Binder mutations at a loop-rich surface of a bacterial acyl-CoA thioester hydrolase

The surface this binder covers on its target, a bacterial acyl-CoA thioester hydrolase, is made mostly of loops. One stretch presents glutamine, serine and proline, while another mixes asparagine, proline and isoleucine with positively charged lysines and an arginine. The binder is an 85-residue minibinder that meets these with its strands and a loop. All structures and binding effects described here are computed, not measured.

Target sequence: MGESRFPVYYEDTDLSGFVYHANYLKYFERAREQIIGISFLKSLWDQGVHFVVSECQLKYRFPAKHGDEIIVRTQVSYSQSPALYCQQIAYVNTGKQEQTVVEGQITLVTLNAKHKPIRLPESVIQAFQAH

Starting binder: RHSDVDRLAAQAAERGIEVDVEAILRRLGVTNFYDIDINISIKGDRAVIYFYDDSEGDRAFLGSATLRRVDGRFELVRVKRADEN

Predicted starting complex, target first:
Amino acid sequence: MGESRFPVYYEDTDLSGFVYHANYLKYFERAREQIIGISFLKSLWDQGVHFVVSECQLKYRFPAKHGDEIIVRTQVSYSQSPALYCQQIAYVNTGKQEQTVVEGQITLVTLNAKHKPIRLPESVIQAFQAH
Amino acid sequence: RHSDVDRLAAQAAERGIEVDVEAILRRLGVTNFYDIDINISIKGDRAVIYFYDDSEGDRAFLGSATLRRVDGRFELVRVKRADEN
């Protein structure tokens, strides 16, 4: 579906010299927002529509370090429920090959202003598909 | 004036699903059968009916009914309210 790129800065790493495990969730979120568009997310908020993460499953395969470029590839799946399913995989380029760093399965739920789950709007589906 | 029960039952029947929609709505805790929408997902032998309250135009999720195909017919397996974990 989409590809996003993020440099690894010192602030992203922990004492080991590698990206702190929780920061991959931030890269994944930034990737989703890059695909759907921040302006569109703001318009959804004004309409009383927003998303929360209800579930994350991450598998850590290879560490990324300061100076690496994280490449996130995002694929989105939908159903007729309030849920939006994101398969997001982070990679680094080692100069010879692309190395899988983290495999993520992220579930989002569409909510109204009263924090109730609602039907995934067609406009959201179209926004992801137009990428 | 008219409840949505018959319309929703007809919508499910168009997809090959014969269920007691009113009974499902009561199990979902719904007391007002107006402005109810459904969406139906069928994958192989599994079908899910998602119920939404559209009375305020935001289609708030009410819950779902899960069915399994047994001997060529879908049979109701589970009704899950939106407020269940």

At the start, binder Asn39, Tyr50 and Tyr52 gather around target Gln80, while binder Arg59 and Phe61 hydrogen-bond, backbone to backbone, with target Arg119 and Pro117. Each design is made from and compared with the parent sequence, meaning the best one so far.

1. Imagine a binder that differs from the start only by Phe61→His. How does its affinity compare? It is predicted to be lower. Phe61, on the binder's third strand, rests against target Pro82 and Pro117, and with histidine there is no reliable bound model. A smaller, more polar ring probably suits these nonpolar prolines less well. Phe61 stays.

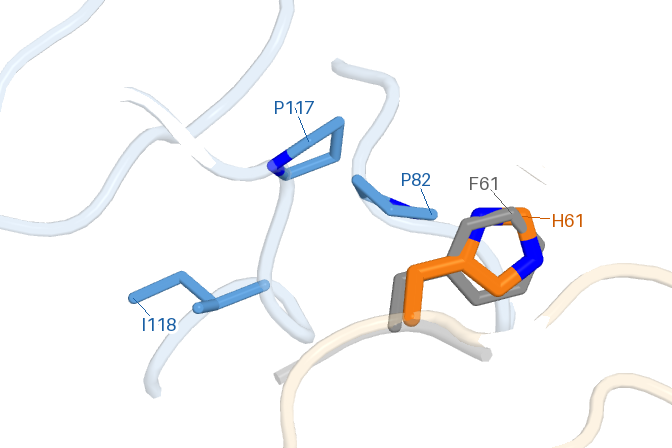
Phe61→His beside target Pro82, Pro117 and Ile118, with the old side chain gray, the new one orange and target residues blue. Throughout, dashed lines are the polar contacts of just the one model drawn; some don't hold up in repeat predictions, and the text doesn't count them.

2. Suppose Asn39→Leu + Glu56→Tyr is present. Does this make a poorer binder? Yes, a far poorer one in the prediction. Asn39, on the first strand, hydrogen-bonds to target Gln80 and Arg119, and Glu56, in the binder's loop, forms a salt bridge with target Lys114. The replacements cannot reproduce that chemistry, but the variant's placement is uncertain and neither mutation can be blamed alone. Both are dropped.

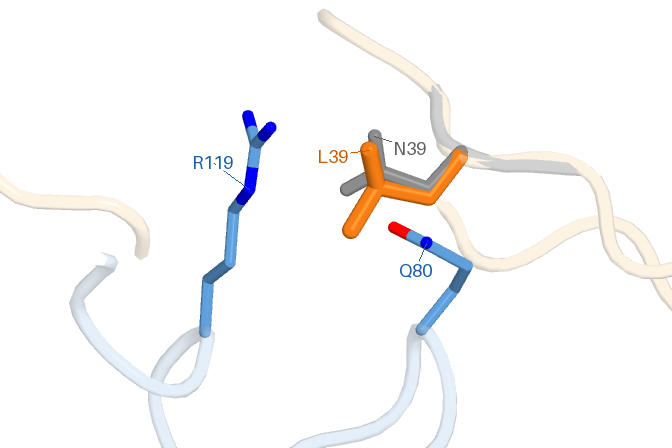
Asn39→Leu, overlaid on the parent's pose, near target Gln80 and Arg119.

3. Up, down or flat: where does Arg59→Leu send predicted binding? Up. In the binder's loop, Arg59 lies against target Arg119, bringing positive charges together. Leucine keeps both the backbone hydrogen bond and the side-chain contact, so relief of repulsion is the likely benefit, even though binder Asn39 stops packing against Arg119. This design becomes the parent sequence.

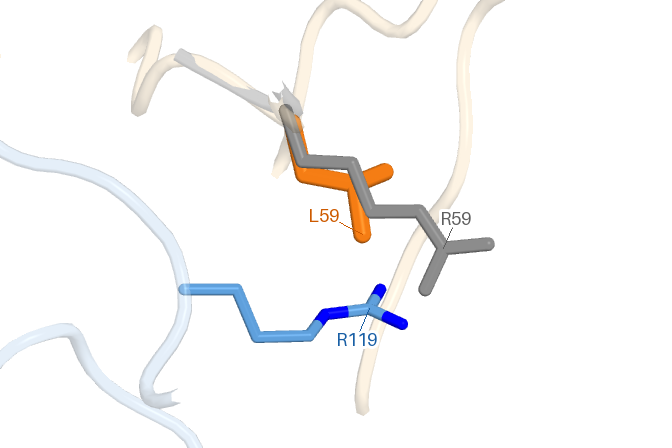
Arg59→Leu next to target Arg119.

4. Does Phe61→Tyr reduce affinity for the target? No, computed affinity seems steady. Tyrosine covers target Pro82 and Pro117 as phenylalanine does and retains the backbone bond to Pro117, although binder Tyr52 loses touch with Pro82. The added hydroxyl appears to be tolerated without offering anything, and the parent sequence keeps Phe61.

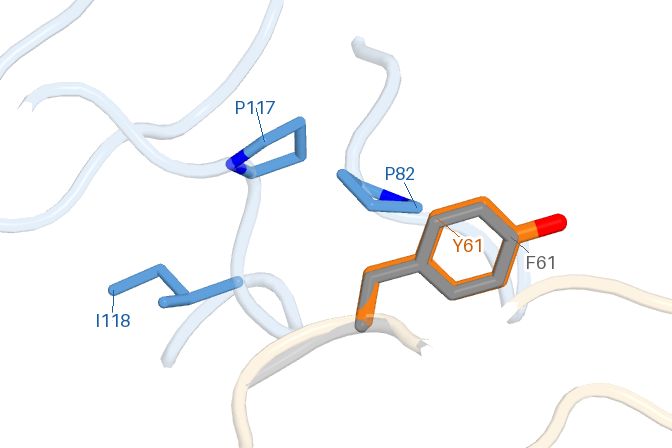
Phe61→Tyr with target Pro82, Pro117 and Ile118.

5. Does Ile38→Asp + Glu56→Trp damage binding? It does; predicted binding suffers greatly. In the parent sequence, Ile38 on the first strand only grazes target Arg119, and Glu56 now only brushes target Lys114. Such faint contacts do not explain the loss, and the variant gives no trustworthy complex to inspect. Aspartate, a poor strand former, might disturb the binder's own fold. Neither mutation is kept.

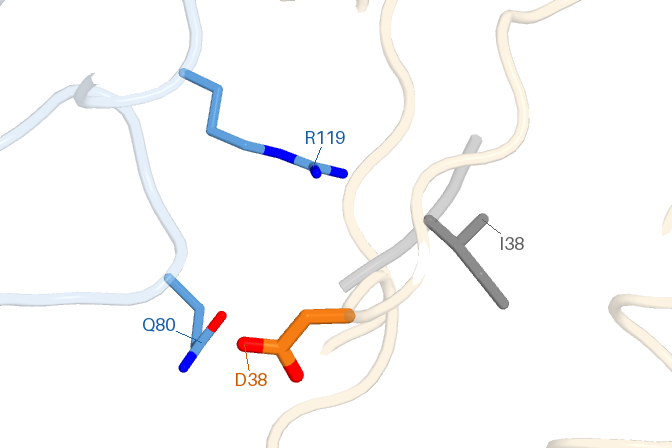
Ile38→Asp, overlaid on the parent's pose, near target Gln80 and Arg119.

6. Assume Tyr50→Leu + Phe61→Val is introduced. Is binding predicted to drop? Yes, steeply. Tyr50, on the second strand, lies against target Gln80 and Ser81, while binder Phe61 covers the target's prolines. With both rings replaced by smaller side chains, no convincing bound arrangement emerges. Lost packing surface is a plausible cause, though the share of each mutation is unknown. Both rings stay.

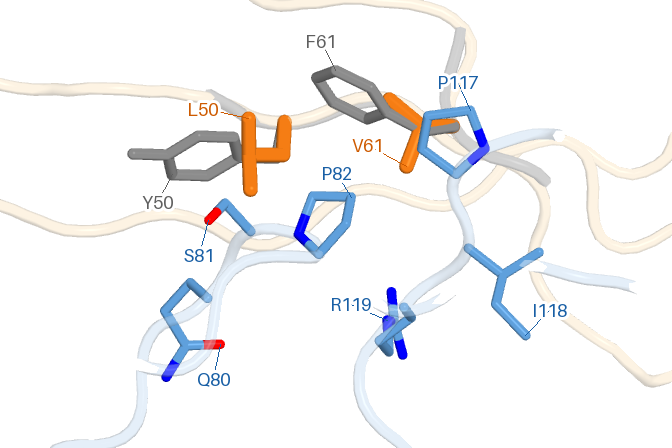
Tyr50→Leu + Phe61→Val, overlaid on the parent's pose, with target Gln80, Ser81, Pro82 and Pro117.

7. Picture the parent sequence with Asn39→Trp + Ser41→Asn. How does its affinity compare? It is predicted to be much lower. Binder Asn39 hydrogen-bonds to target Gln80 and Arg119, whereas Ser41, on the same strand, hardly reaches Gln80. Tryptophan may be too bulky for this spot, but the variant cannot be placed firmly enough to tell. The parent sequence stands.

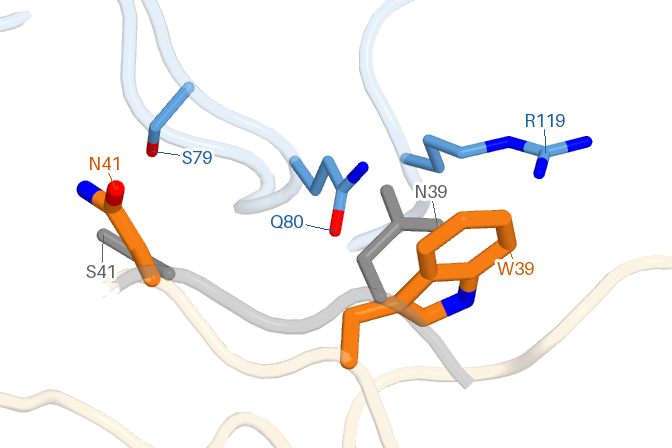
Asn39→Trp + Ser41→Asn near target Ser79, Gln80 and Arg119.

8. Suppose the binder carries Ser41→Glu + Ala60→Glu. Does it become a poorer binder? No, a better one is predicted. Ala60, on the third strand, only skims target Pro117 and Ile118. Glutamate there hydrogen-bonds to target Asn112, forms a salt bridge with Lys114 and leans on Lys116, while binder Glu41 makes fuller contact with target Gln80. An acid appears well matched to the lysine-bearing loop, though either mutation may contribute. Both enter the parent sequence.

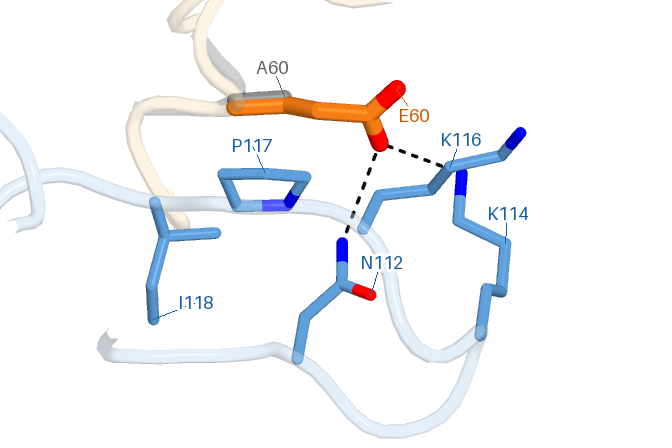
Ala60→Glu among target Asn112, Lys114, Lys116, Pro117 and Ile118.

9. Is predicted binding up, down or flat with Ile40→Leu + Glu60→Arg? Far down. Binder Ile40 has little contact with target Gln80, but Glu60 engages target Asn112, Lys114 and Lys116. Arginine would replace a salt bridge with positive charge beside the lysines. That is the likelier cause, although the variant has no dependable bound model and the mutations are not separated. Neither is carried forward.

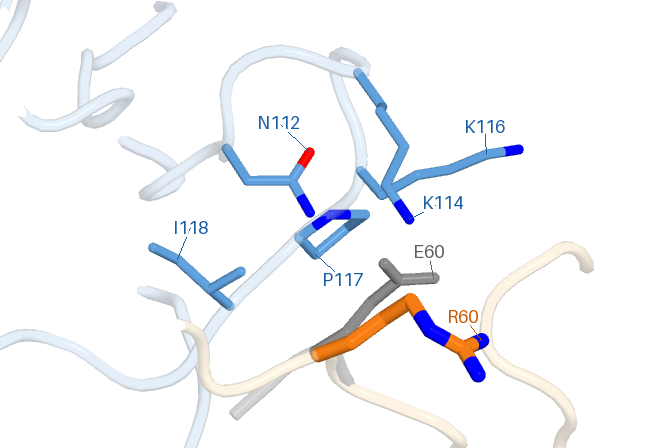
Glu60→Arg, overlaid on the parent's pose, near target Asn112, Lys114 and Lys116.

10. Does Asp58→Leu + Phe61→Ile reduce affinity? Yes, modelled affinity seems to decrease. Asp58, in the binder's loop, hydrogen-bonds to target Asn112, whereas leucine makes only glancing contacts nearby. Ile61 retains the proline contacts and backbone bond, and binder Glu60 gains packing against target Asn112 and Ile118. The missing hydrogen bond, the missing ring or both may outweigh that gain, and the design is set aside.

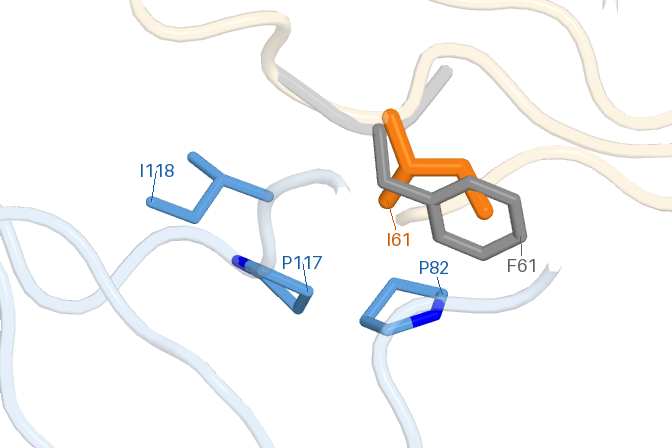
Phe61→Ile beside target Pro82, Pro117 and Ile118.

11. Is binding damaged by Asn39→Arg + Leu59→Phe? It isn't; predicted binding improves. Binder Arg39 gives up asparagine's hydrogen bonds and lies along target Gln80 and Arg119, while Phe59 keeps the backbone bond and packing with Arg119. Larger side chains may offer more contact surface, but the contacts explain the gain poorly: Arg39 brings like charges close, and binder Glu56 loses a salt bridge to target Lys114. The pair joins the parent sequence.

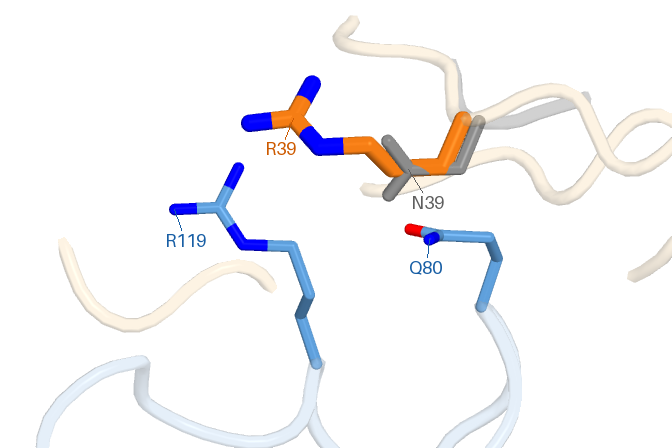
Asn39→Arg with target Gln80 and Arg119.

12. Assume Glu60→Phe is introduced. Is binding predicted to drop? Yes, by a large margin. Phenylalanine still rests on target Lys116, but the hydrogen bond to target Asn112 and the salt bridge to Lys114 disappear. Because this mutation comes alone, it is good evidence that packing does not substitute for glutamate's polar interactions here. Glu60 stays.

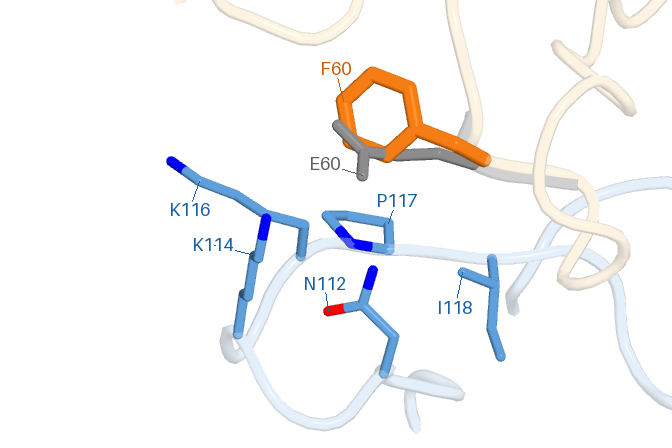
Glu60→Phe near target Asn112, Lys114 and Lys116.

13. Imagine a version differing from the parent sequence only by Arg39→Leu + Phe59→Glu. How does its affinity compare? Lower affinity is expected. Leu39 preserves the packing against target Gln80 and Arg119, and Glu59 adds a salt bridge to Arg119. Binder Glu56 regains its bridge to target Lys114, but binder Asp37 loses one to Arg119. The new charge pairs may not repay that loss or the removal of larger side chains. Neither mutation is kept.

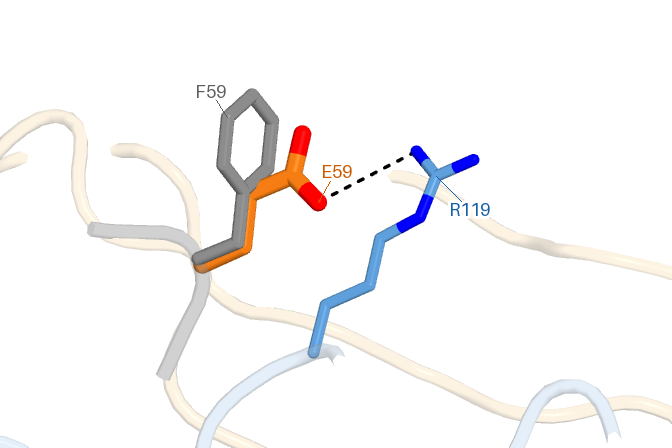
Phe59→Glu next to target Arg119.

14. Suppose Phe59→Asn + Phe61→Leu is present. Is the binder poorer for it? No, it is predicted to be about as good as before. Asn59 still lies against target Arg119, Leu61 covers target Pro82 and Pro117, and the backbone bonds persist, although binder Asp37 loses its salt bridge. Neither position seems strictly to need a ring. The parent sequence is unchanged.

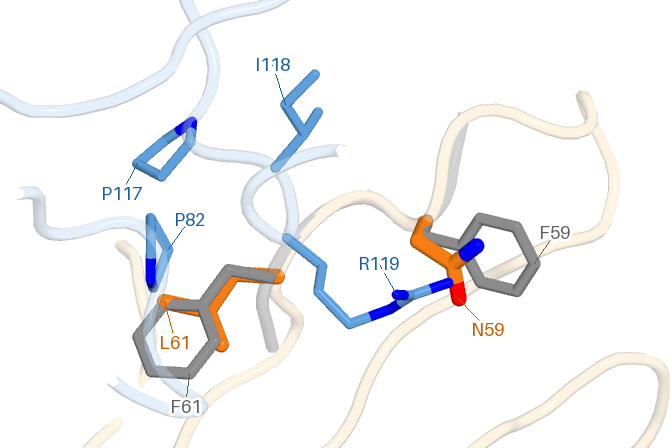
Phe59→Asn + Phe61→Leu with target Pro82, Pro117, Ile118 and Arg119.

15. Up, down or flat: how does Arg39→Lys + Tyr50→Leu affect computed binding? Sharply down. Lys39 keeps arginine's charge and partners, and Leu50 still meets target Gln80 and Ser81. Binder Ile40 gains a backbone hydrogen bond to Gln80, while binder Glu41 stops packing there. These shifts hardly explain so large a fall. Losing tyrosine's broad ring is a reasonable suspect, but it is not tested alone. The design is dropped.

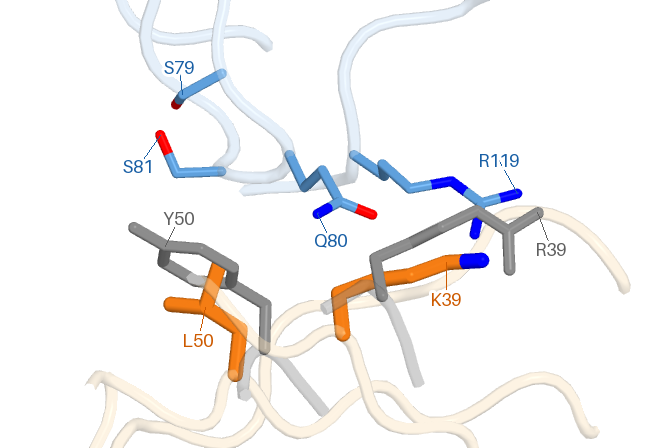
Arg39→Lys + Tyr50→Leu near target Ser79, Gln80, Ser81 and Arg119.

16. Does Arg39→Asp reduce affinity? No, predicted affinity seems to hold. Aspartate stays against target Gln80 and exchanges arginine's packing and like-charge contact with target Arg119 for a salt bridge. Better electrostatics may offset a smaller contact surface, or charge may simply matter little at this position. Arg39 remains in the parent sequence.

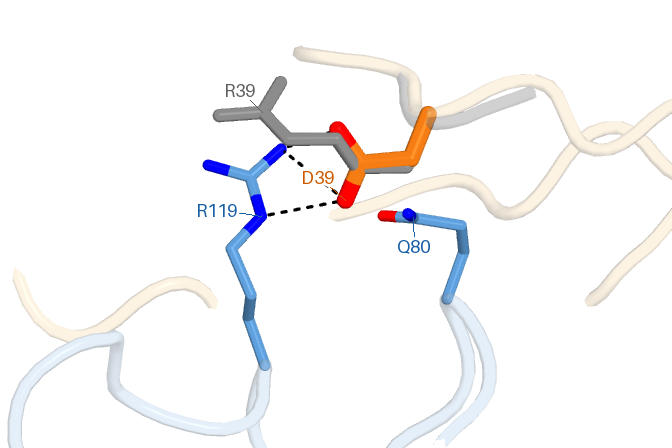
Arg39→Asp beside target Gln80 and Arg119.

17. Does Phe59→Ser + Phe61→Gln harm binding? It does; modelled binding suffers. Both positions keep their backbone bonds and packing partners, Ser59 adds a hydrogen bond to target Arg119, and binder Asp58 gains contact with target Ile118. The contacts alone therefore do not explain the decline. Polar glutamine may be a poor cover for the prolines, as histidine appears to be, though serine could share the blame. Both phenylalanines stay.

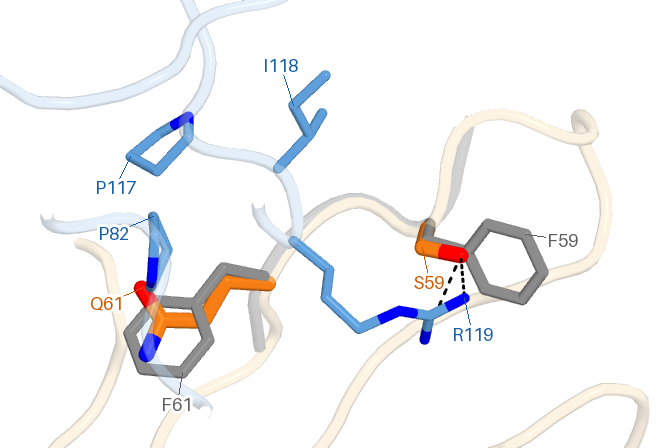
Phe59→Ser + Phe61→Gln with target Pro82, Pro117, Ile118 and Arg119.

18. Assume Tyr50→Asn + Asp58→Ile is introduced. Is binding predicted to drop? Yes, heavily. Binder Tyr50 lies over target Gln80 and Ser81, and binder Asp58 hydrogen-bonds to target Asn112. Asparagine lacks the ring's breadth and isoleucine's side chain cannot hydrogen-bond, so both anchors may be weakened, but how this variant would sit remains unresolved. It is not kept.

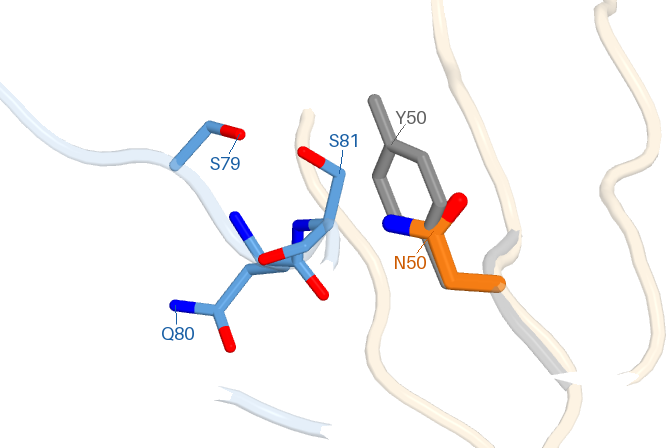
Tyr50→Asn, overlaid on the parent's pose, near target Ser79, Gln80 and Ser81.

The best overall is design 11, which differs from the start by Asn39→Arg + Ser41→Glu + Arg59→Phe + Ala60→Glu. It is predicted to bind far better than the start, and its interface is modelled with confidence.

Final binder: RHSDVDRLAAQAAERGIEVDVEAILRRLGVTNFYDIDIRIEIKGDRAVIYFYDDSEGDFEFLGSATLRRVDGRFELVRVKRADEN

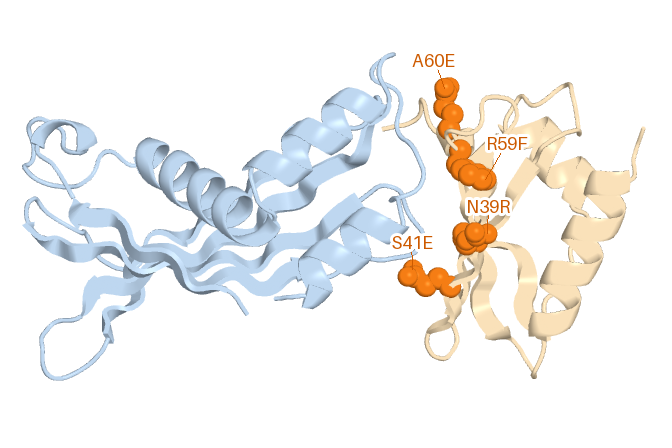
The whole final complex, with the target pale blue, the binder pale orange and side chains that differ from the start as orange spheres.

The predictions favor a binder whose backbone at positions 59 and 61 pairs with target Arg119 and Pro117, with glutamate between them at 60 to engage target Asn112, Lys114 and Lys116. At binder position 61 they favor a largely nonpolar cover for target Pro82 and Pro117: phenylalanine, tyrosine or, in one paired design, leucine. Position 59 does well with uncharged leucine or phenylalanine, and asparagine is tolerated in that same pair.

They also favor keeping binder Tyr50 against target Gln80 and Ser81, and binder Asp58 at target Asn112, although these are changed only alongside other mutations. Binder Glu41 and Tyr52 hydrogen-bond to the backbone of target Gln80, and binder Asp37 pairs with target Arg119, but their separate contributions are untested. Binder position 39 accepts arginine or aspartate about equally.

The predictions argue against arginine at 59, giving up the acid at 60, histidine and perhaps glutamine at 61, and probably smaller side chains at 50. An added salt bridge or hydrogen bond to target Arg119 is no assurance of better predicted binding.